Interviewer: The target is a YCII-related domain-containing protein: MATFMLLVNHDGGVFEEPMDTWQPGDIAAHFDHYALLTKELTESGELVRFMALADPRQARTVRADGVAPPVVTDGPCAGSRQALAGFNVFEVESEERALEIAARISAVPGPGGVPTQQPVEVRRVTADEHGER

The starting antibody Fv, numbered sequentially along each chain, is: VH: QVQLQQSGPRLVRPSQTLSLTCAISGDSVSSDSTVWSWIRQSPSRGLEWLGRTYYKKSWKNDYAVSVKSRITVNPDTSRNQFTLQLNSVTPEDTALYYCARVESGGYSFYFAYWGQGTLVTVSS VL: QSALTQPASVSGSPGQSITISCTGTSSDGGKLYNVSWYQQHPDKAPKVLLYDVSNRPSGVSSRFSGSKSGNTASLTISGLQAEDQADYHCSSFTSDDWAVFGGGTKLTVL

Modelled complex:
């Protein structure tokens, strides 16, 4: 078993419009897809965590040197090419399995039933919350 | 700070058109992808969402199935407001009407800011 | 006729915890999606307490919490206080309507 973090990008899919402007039936289908995926991954024991993030415009970025007051700026990190929409953590048998799950997330239906195709970055976790490998 | 101020007549006769206005301060009605809604409340049906308007490349509208044939929600960018028109009213349209601004992000949205409410009575 | 069912009333004593339920019906495939909760005092507009089942907007007391299991969402109020006496509404969307509300629950604090 290996742990992977799947990072869902806010941008880079085929739709620019936020979900709260979609038709209600399309929103329902989007939620149903995630609900089915979550149910399956819970039953298989692969789901560790599944989190959606607030809109990147609500993010704060902090830099500090430990001496001067911290500098807080609005938005995600400067220079980042990707703002996150969510992060997901799975414990799976292989990277191939992690890629399969990522593909299902990226294929989540959007307006008109068309897959959103949001990019999903797949990263192996090499240390846990206590720094252990 | 976003505030919503409602106005409009409080008595409307059956078969006429109910028209209400919601004036916005602290934001713009044309703010990109910001959703503006009308909701009403009556003792018999509780809270009912009626419809919404928002701007994304063009003006968009969605209406509740129950009123879709009779309702129009229109923005007025010059006055920074939006309106509700409900045609062919009956006594069942008697309610306390609210306008609201939606907060949204990711997979969540909710009615964060509400107008003060306007009680509209439909009777002869 | 709401797609979301709430009890008409609940009651509790100061300091107790109470729970208000919100259940989706089979008419929309029985699905209960993203749920929000609103508090409404007499003669006031509703005020949001929770969105996305369990998230509290800034300024909402941590005494208010939410959960969802299957087609039932729950609002829990811990440490009940006199000012919690109000009407409580759940809201979600359906495949046909962007937003629907439950019938409302009147909370009485004894």
């Amino acid at each position: 078993m290996a742990t992977f973090m799947l990072l869902v990008n806010h941008d880079g899919g085929v739709f620019e419009e936020p979900m709260d402007t979609w038709q209600p039936g399309d929103i329902a289908a989007h939620f149903d897809h995630y609900a089915l995926l979550t149910k399956e991954l819970t039953e298989s024991g692969e789901l560790v965590r599944f989190m959606a993030l607030a809109d990147p415009r609500q993010a704060r970025t902090v830099r500090a040197d430990g001496v001067a007051p911290p500098v807080v700026t609005d938005g995600p990190c400067a220079g980042s090419r990707q703002a996150l929409a969510g992060f997901n953590v799975f414990e799976v048998e292989s990277e191939e399995r992690a890629l399969e799950i990522a593909a299902r997330i990226s294929a989540v239906p959007g307006p008109g039933g068309v897959p959103t195709q949001q990019p999903v970055e797949v990263r192996r976790v090499t240390a846990d919350e206590h720094g252990e490998r | 700070q976003v505030q919503l101020q409602q106005s409009g007549p409080r008595l409307v006769r059956p078969s006429q058109t109910l028209s209400l206005t919601c004036a916005i301060s602290g934001d713009s009605v044309s703010s990109d992808s910001t959703v503006w809604s009308w909701i009403r409340q009556s003792p018999s049906r509780g809270l009912e969402w009626l419809g919404r308007t928002y701007y994304k490349k063009s003006w968009k509208n969605d209406y509740a199935v129950s009123v879709k044939s009779r309702i129009t929600v229109n923005p007025d960018t010059s006055r920074n407001q939006f309106t509700l028109q409900l045609n062919s009213v009956t006594p069942e349209d008697t309610a306390l009407y609210y306008c609201a601004r939606v907060e949204s992000g990711g997979y969540s949205f909710y009615f964060a800011y509400w107008g003060q409410g306007t009680l509209v009575t439909v009777s002869s | 006729q709401s797609a979301l069912t709430q009890p008409a009333s609940v009651s509790g004593s100061p300091g107790q915890s109470i729970t208000i339920s919100c259940t989706g019906t089979s008419s929309d495939g029985g699905k209960l999606y993203n749920v929000s909760w609103y508090q409404q005092h007499p003669d006031k507009a509703p005020k949001v307490l929770l969105y996305d089942v369990s998230n509290r907007p800034s300024g909402v007391s941590s005494r208010f919490s939410g959960s969802k299991s299957g087609n039932t969402a729950s609002l829990t109020i811990s440490g009940l206080q006199a000012e919690d006496q109000a009407d409580y509404h759940c809201s979600s969307f359906t495949s046909d309507d962007w937003a629907v509300f439950g019938g409302g629950t009147k909370l009485t604090v004894l």

Designer: Every structure and binding effect here is a computer prediction, not a measurement.

Interviewer: How does the first design fare, with heavy Y54W, heavy F109N and light Y33M?

Designer: It ranks far lower than the start, which remains the parent sequence. Originally, heavy Tyr54 meets target Thr21, heavy Phe109 rests against target Asp20, and light Tyr33 covers target Ala28 and Phe31 while hydrogen-bonding to Asp32. The variant has no reliable pose, and no single change can be blamed.

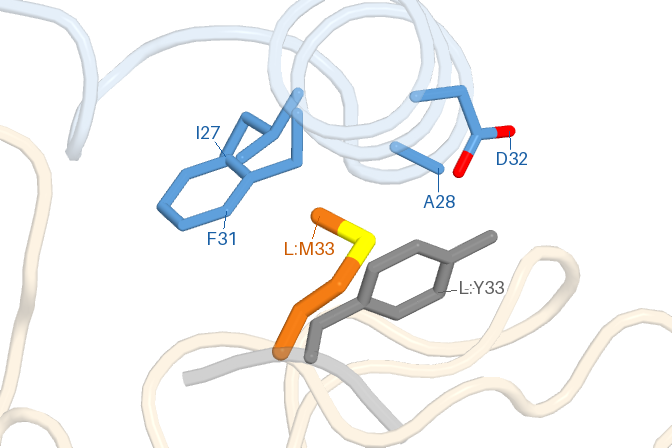
Light Y33M, overlaid on the parent pose, with the old side chain gray, the new one orange, and target Ile27, Ala28, Phe31 and Asp32 blue. Each close-up shows one of several predicted models, with close polar atoms joined by dashes; a bond that most other predictions lack is treated as absent in the text.

Interviewer: What about heavy G105V?

Designer: It ranks about the same and is not kept. This CDR-H3 glycine only grazes target Asp55, and valine only grazes target Gln58, suggesting a peripheral position.

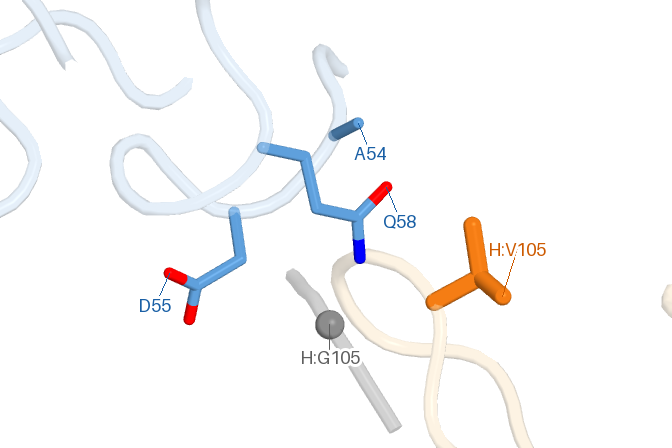
Heavy G105V beside target Ala54, Asp55 and Gln58.

Interviewer: And heavy S33G, R52Q and Y107F together?

Designer: Predicted affinity decreases sharply, with no dependable pose. In the parent sequence, heavy Ser33 touches target Pro18, heavy Tyr107 hydrogen-bonds to target Tyr34, and heavy Arg52 bonds to the target backbone at Asp20, Thr21 and Trp22. A shorter, neutral glutamine probably cannot reproduce arginine's network, though its effect is not isolated.

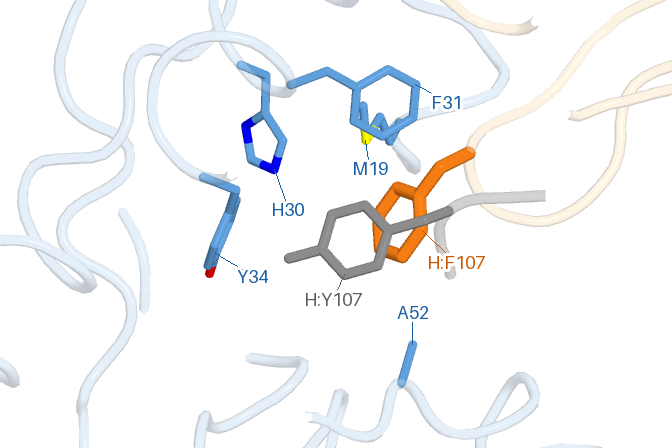
Heavy Y107F among target Met19, His30, Phe31, Tyr34 and Ala52.

Interviewer: What does light W98N do?

Designer: It ranks far worse. This CDR-L3 tryptophan donates a hydrogen bond to the backbone of target Asp20. Asparagine may lack the reach and bulk to replace it, but its placement is uncertain.

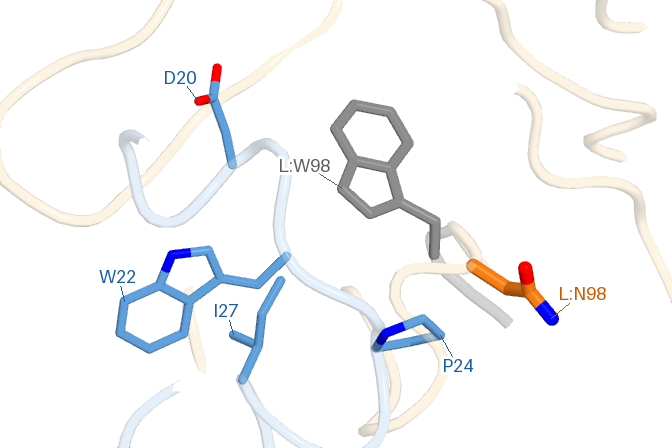
Light W98N overlaid on the parent pose, near target Asp20, Trp22, Pro24 and Ile27.

Interviewer: And light F93Y?

Designer: That design is far inferior by the score. Light Phe93 lies against target Ile27, Ala28 and Phe31, a nonpolar helix face. Burying a hydroxyl there could be costly, although no trustworthy pose shows this.

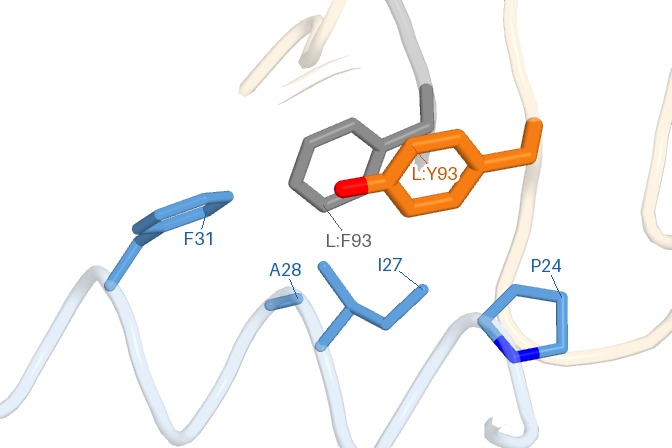
Light F93Y with target Pro24, Ile27, Ala28 and Phe31.

Interviewer: How does light Y33W compare?

Designer: It ranks lower and cannot be placed confidently. Tryptophan is still aromatic, but may not match how the CDR-L1 tyrosine combines helix packing with a hydrogen bond to target Asp32.

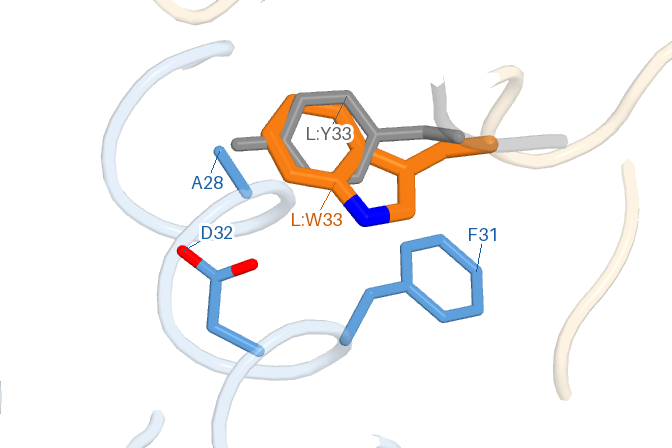
Light Y33W beside target Ala28, Phe31 and Asp32.

Interviewer: What happens with heavy R52Y, heavy G106Y and light T94M?

Designer: Predicted affinity decreases greatly. The backbone-binding arginine is gone, and larger side chains arrive where heavy Gly106 skims target Leu53 and light Thr94 skims target Pro24. Lost bonds or crowding could be responsible; the pose is too uncertain to tell.

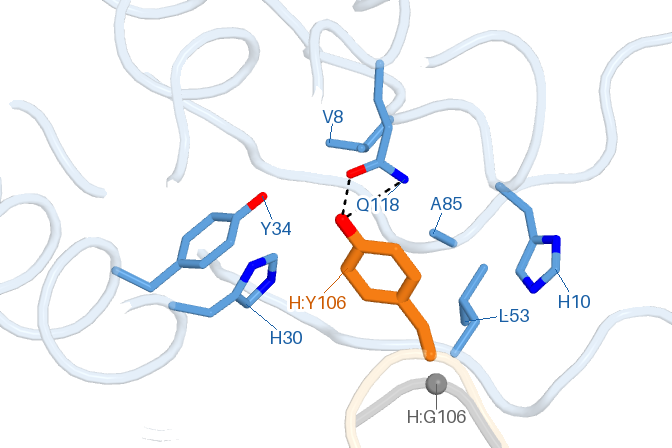
Heavy G106Y among target His10, His30, Tyr34, Leu53 and Gln118.

Interviewer: And heavy F109K with light Y33N and F93Y?

Designer: This ranks far lower, without a convincing pose. It removes aromatic rings that rest on target Asp20 and Phe31, and includes light F93Y, already unfavorable alone.

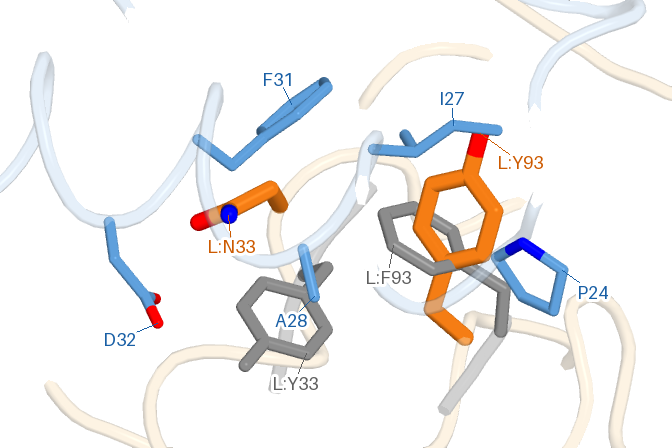
Light F93Y and Y33N overlaid on the parent pose, with target Ile27, Ala28, Phe31 and Asp32.

Interviewer: What about light W98K?

Designer: It ranks far worse, so the parent sequence is still the start. Lysine can donate hydrogen bonds, but perhaps target Asp20 needs the donor held on a rigid ring. No reliable pose emerges.

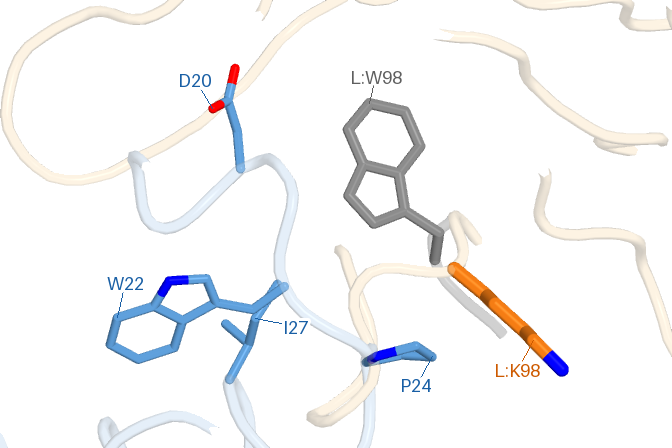
Light W98K overlaid on the parent pose, near target Asp20, Trp22, Pro24 and Ile27.

Interviewer: How does light D97E fare?

Designer: It ranks higher and becomes the parent sequence. Glutamate keeps the charge and adds a methylene, yet both residues merely brush target Pro24. The contacts do not explain the gain.

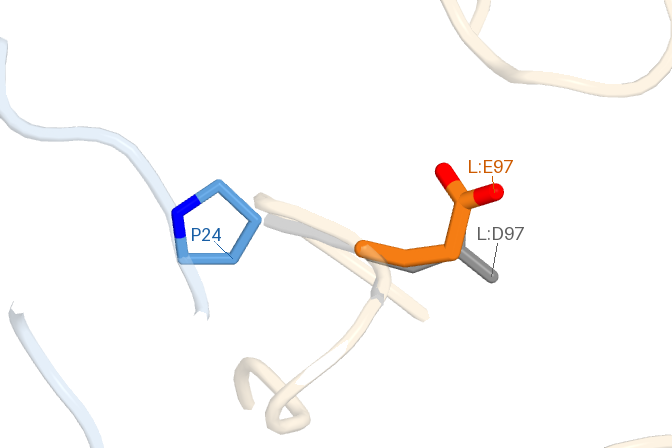
Light D97E beside target Pro24.

Interviewer: And heavy G106T?

Designer: It is inferior by the score, so glycine stays. Glycine makes little contact, whereas threonine packs against target Ala52 and Leu53 and hydrogen-bonds to the backbone of Leu53 and Ala54. Added contacts do not account for a loss; the loop may need glycine's flexibility.

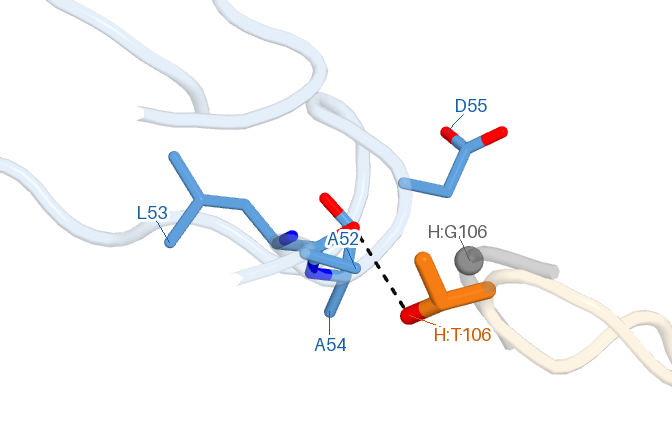
Heavy G106T with target Ala52, Leu53, Ala54 and Asp55.

Interviewer: What comes of heavy Y107F with light S95D and E97L?

Designer: The design ranks far lower. Locally, much persists: heavy Phe107 still meets target His30 and Phe31, light Asp95 keeps the backbone bond to target Gly25, and light Leu97 brushes target Pro24. Elsewhere, hydrogen bonds disappear from heavy Arg52 to target Trp22, heavy Asp62 to target Gln23, and light Trp98 to target Asp20. Those losses may outweigh some new CDR-H3 contacts.

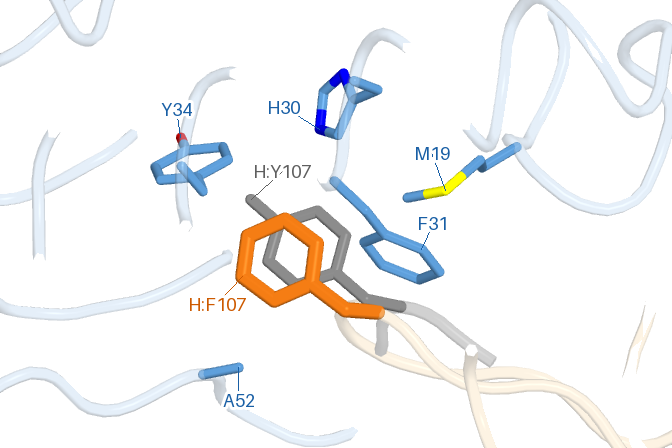
Heavy Y107F with target Met19, His30, Phe31, Tyr34 and Ala52.

Interviewer: What does heavy Y54F do?

Designer: Predicted affinity increases, and the change joins the parent sequence. This CDR-H2 ring loses its hydrogen bond to the backbone of target Thr21 but still packs there, while light Trp98 gains contact with target Pro24. Possibly the hydroxyl's bond does not repay the cost of shedding water.

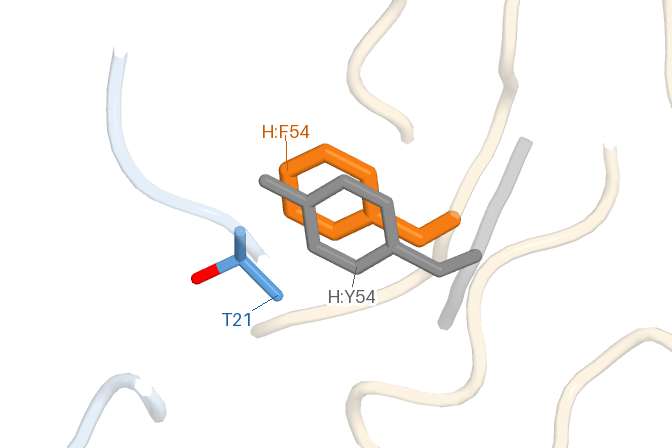
Heavy Y54F beside target Thr21.

Interviewer: And light Y33K?

Designer: It ranks worse and is dropped. Lysine keeps the packing on target Ala28 and Phe31 and forms a salt bridge with Asp32. However, light Lys31 loses its own bridge to that aspartate, and light Trp98 loses its bond to target Asp20. The new charge pair seems only to replace an existing one.

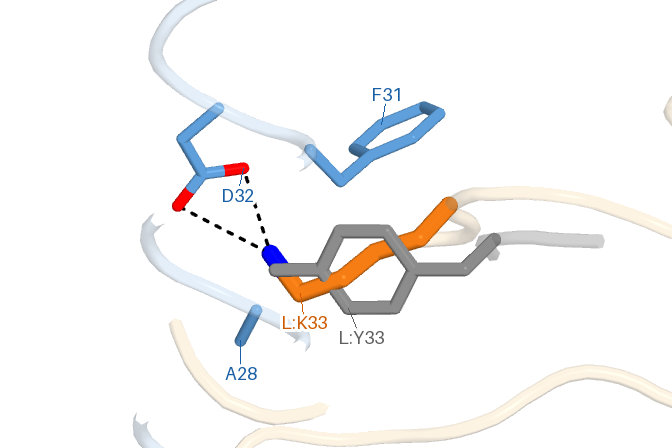
Light Y33K with target Ala28, Phe31 and Asp32.

Interviewer: How about light N34L, F93V and S95P?

Designer: This design is superior by the score, and all three carry forward. Light Leu34 reaches target Ile27 as well as Phe31, which asparagine already touches. Light Val93 keeps target Ile27 but trades Ala28 and Phe31 for Pro24. Light Pro95 retains serine's backbone bond to target Gly25 and adds packing on Ala28. Heavy Tyr107 also leaves target Ala52, gaining His10 and a hydrogen bond to Gln118. Nonpolar coverage of the helix plausibly improves, but the credit belongs to the set.

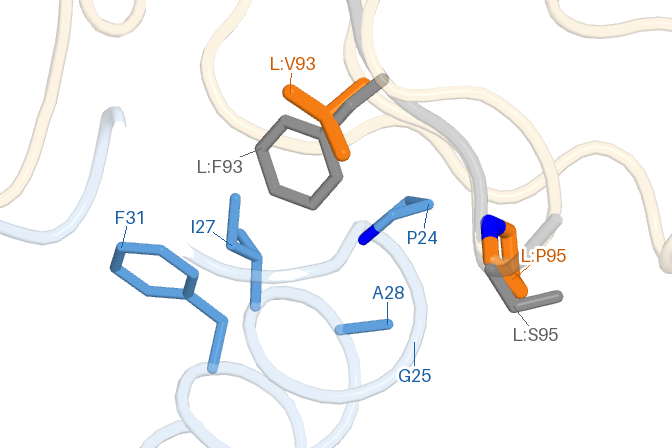
Light F93V and S95P with target Pro24, Gly25, Ile27, Ala28 and Phe31.

Interviewer: What happens with light W98R?

Designer: Predicted affinity decreases steeply. Tryptophan both packs against target Asp20 and bonds to its backbone, while arginine makes only glancing contact with that stretch. As with asparagine and lysine, a donor without the ring appears insufficient.

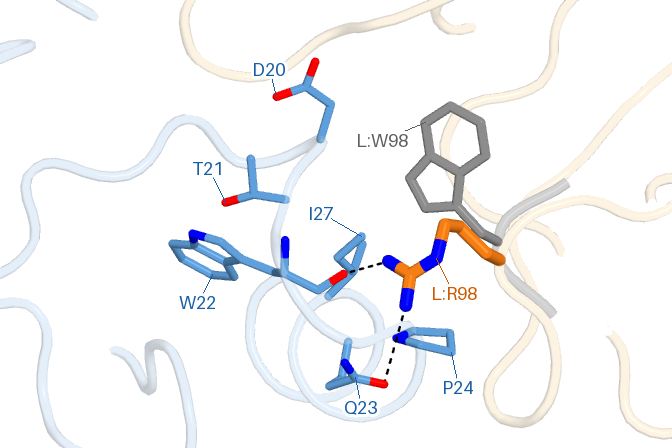
Light W98R near target Asp20, Thr21, Trp22 and Pro24.

Interviewer: And heavy R52Y, heavy G106W and light Y33I?

Designer: It ranks far worse, leaving the parent sequence unchanged. It removes the arginine that holds the target backbone and the tyrosine that bonds to target Asp32, and puts bulk in place of glycine. With no credible pose, the cause stays uncertain.

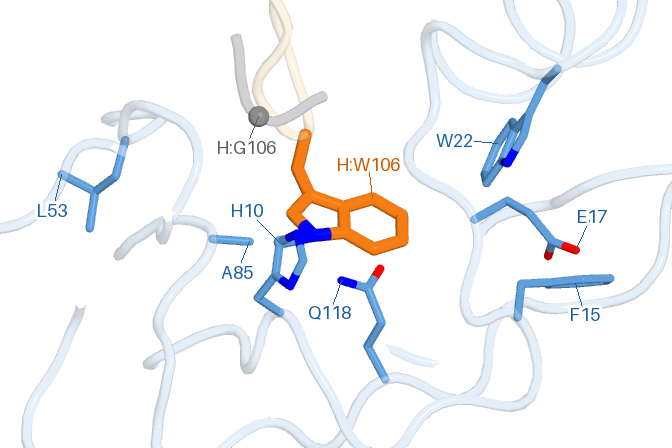
Heavy G106W among target His10, Phe15, Trp22, Leu53 and Gln118.

Interviewer: Which design ranks highest overall?

Designer: The one combining heavy Y54F with light N34L, F93V, S95P and D97E. It ranks far higher than the start and has a confidently predicted interface: VH: QVQLQQSGPRLVRPSQTLSLTCAISGDSVSSDSTVWSWIRQSPSRGLEWLGRTFYKKSWKNDYAVSVKSRITVNPDTSRNQFTLQLNSVTPEDTALYYCARVESGGYSFYFAYWGQGTLVTVSS VL: QSALTQPASVSGSPGQSITISCTGTSSDGGKLYLVSWYQQHPDKAPKVLLYDVSNRPSGVSSRFSGSKSGNTASLTISGLQAEDQADYHCSSVTPDEWAVFGGGTKLTVL

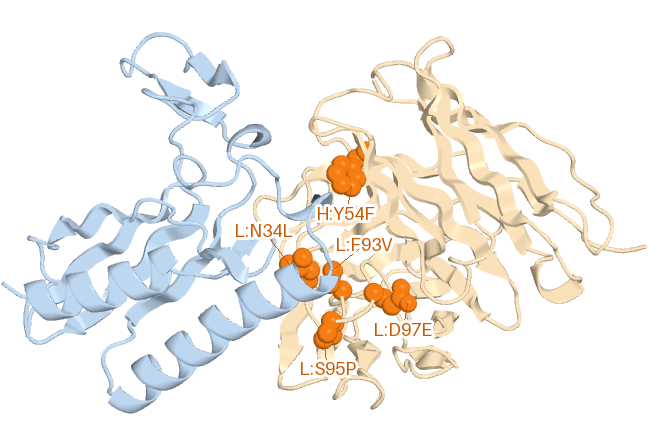
The final complex, with the target pale blue, the binder pale orange, and side chains that differ from the start as orange spheres.

Interviewer: What does this target want from a binder?

Designer: The predictions favor hydrogen bonds to the target backbone from Asp20 to Trp22, supplied by heavy Arg52 and light Trp98. The evidence is clearest for tryptophan, since the arginine is only replaced alongside other changes. Nearby, they favor a plain aromatic ring at heavy 54, against target Thr21.

Along the target helix, they favor nonpolar light Leu34, Val93 and Pro95 as a group, with light Tyr33 and Lys31 engaging target Asp32. The best design also keeps heavy Tyr107 against target Met19 and His30, and has glutamate at light 97, for unclear reasons.

They disfavor replacing light Trp98 or Tyr33, putting tyrosine at light 93, and enlarging heavy Gly106. An extra hydrogen bond or salt bridge does not by itself mean higher predicted affinity.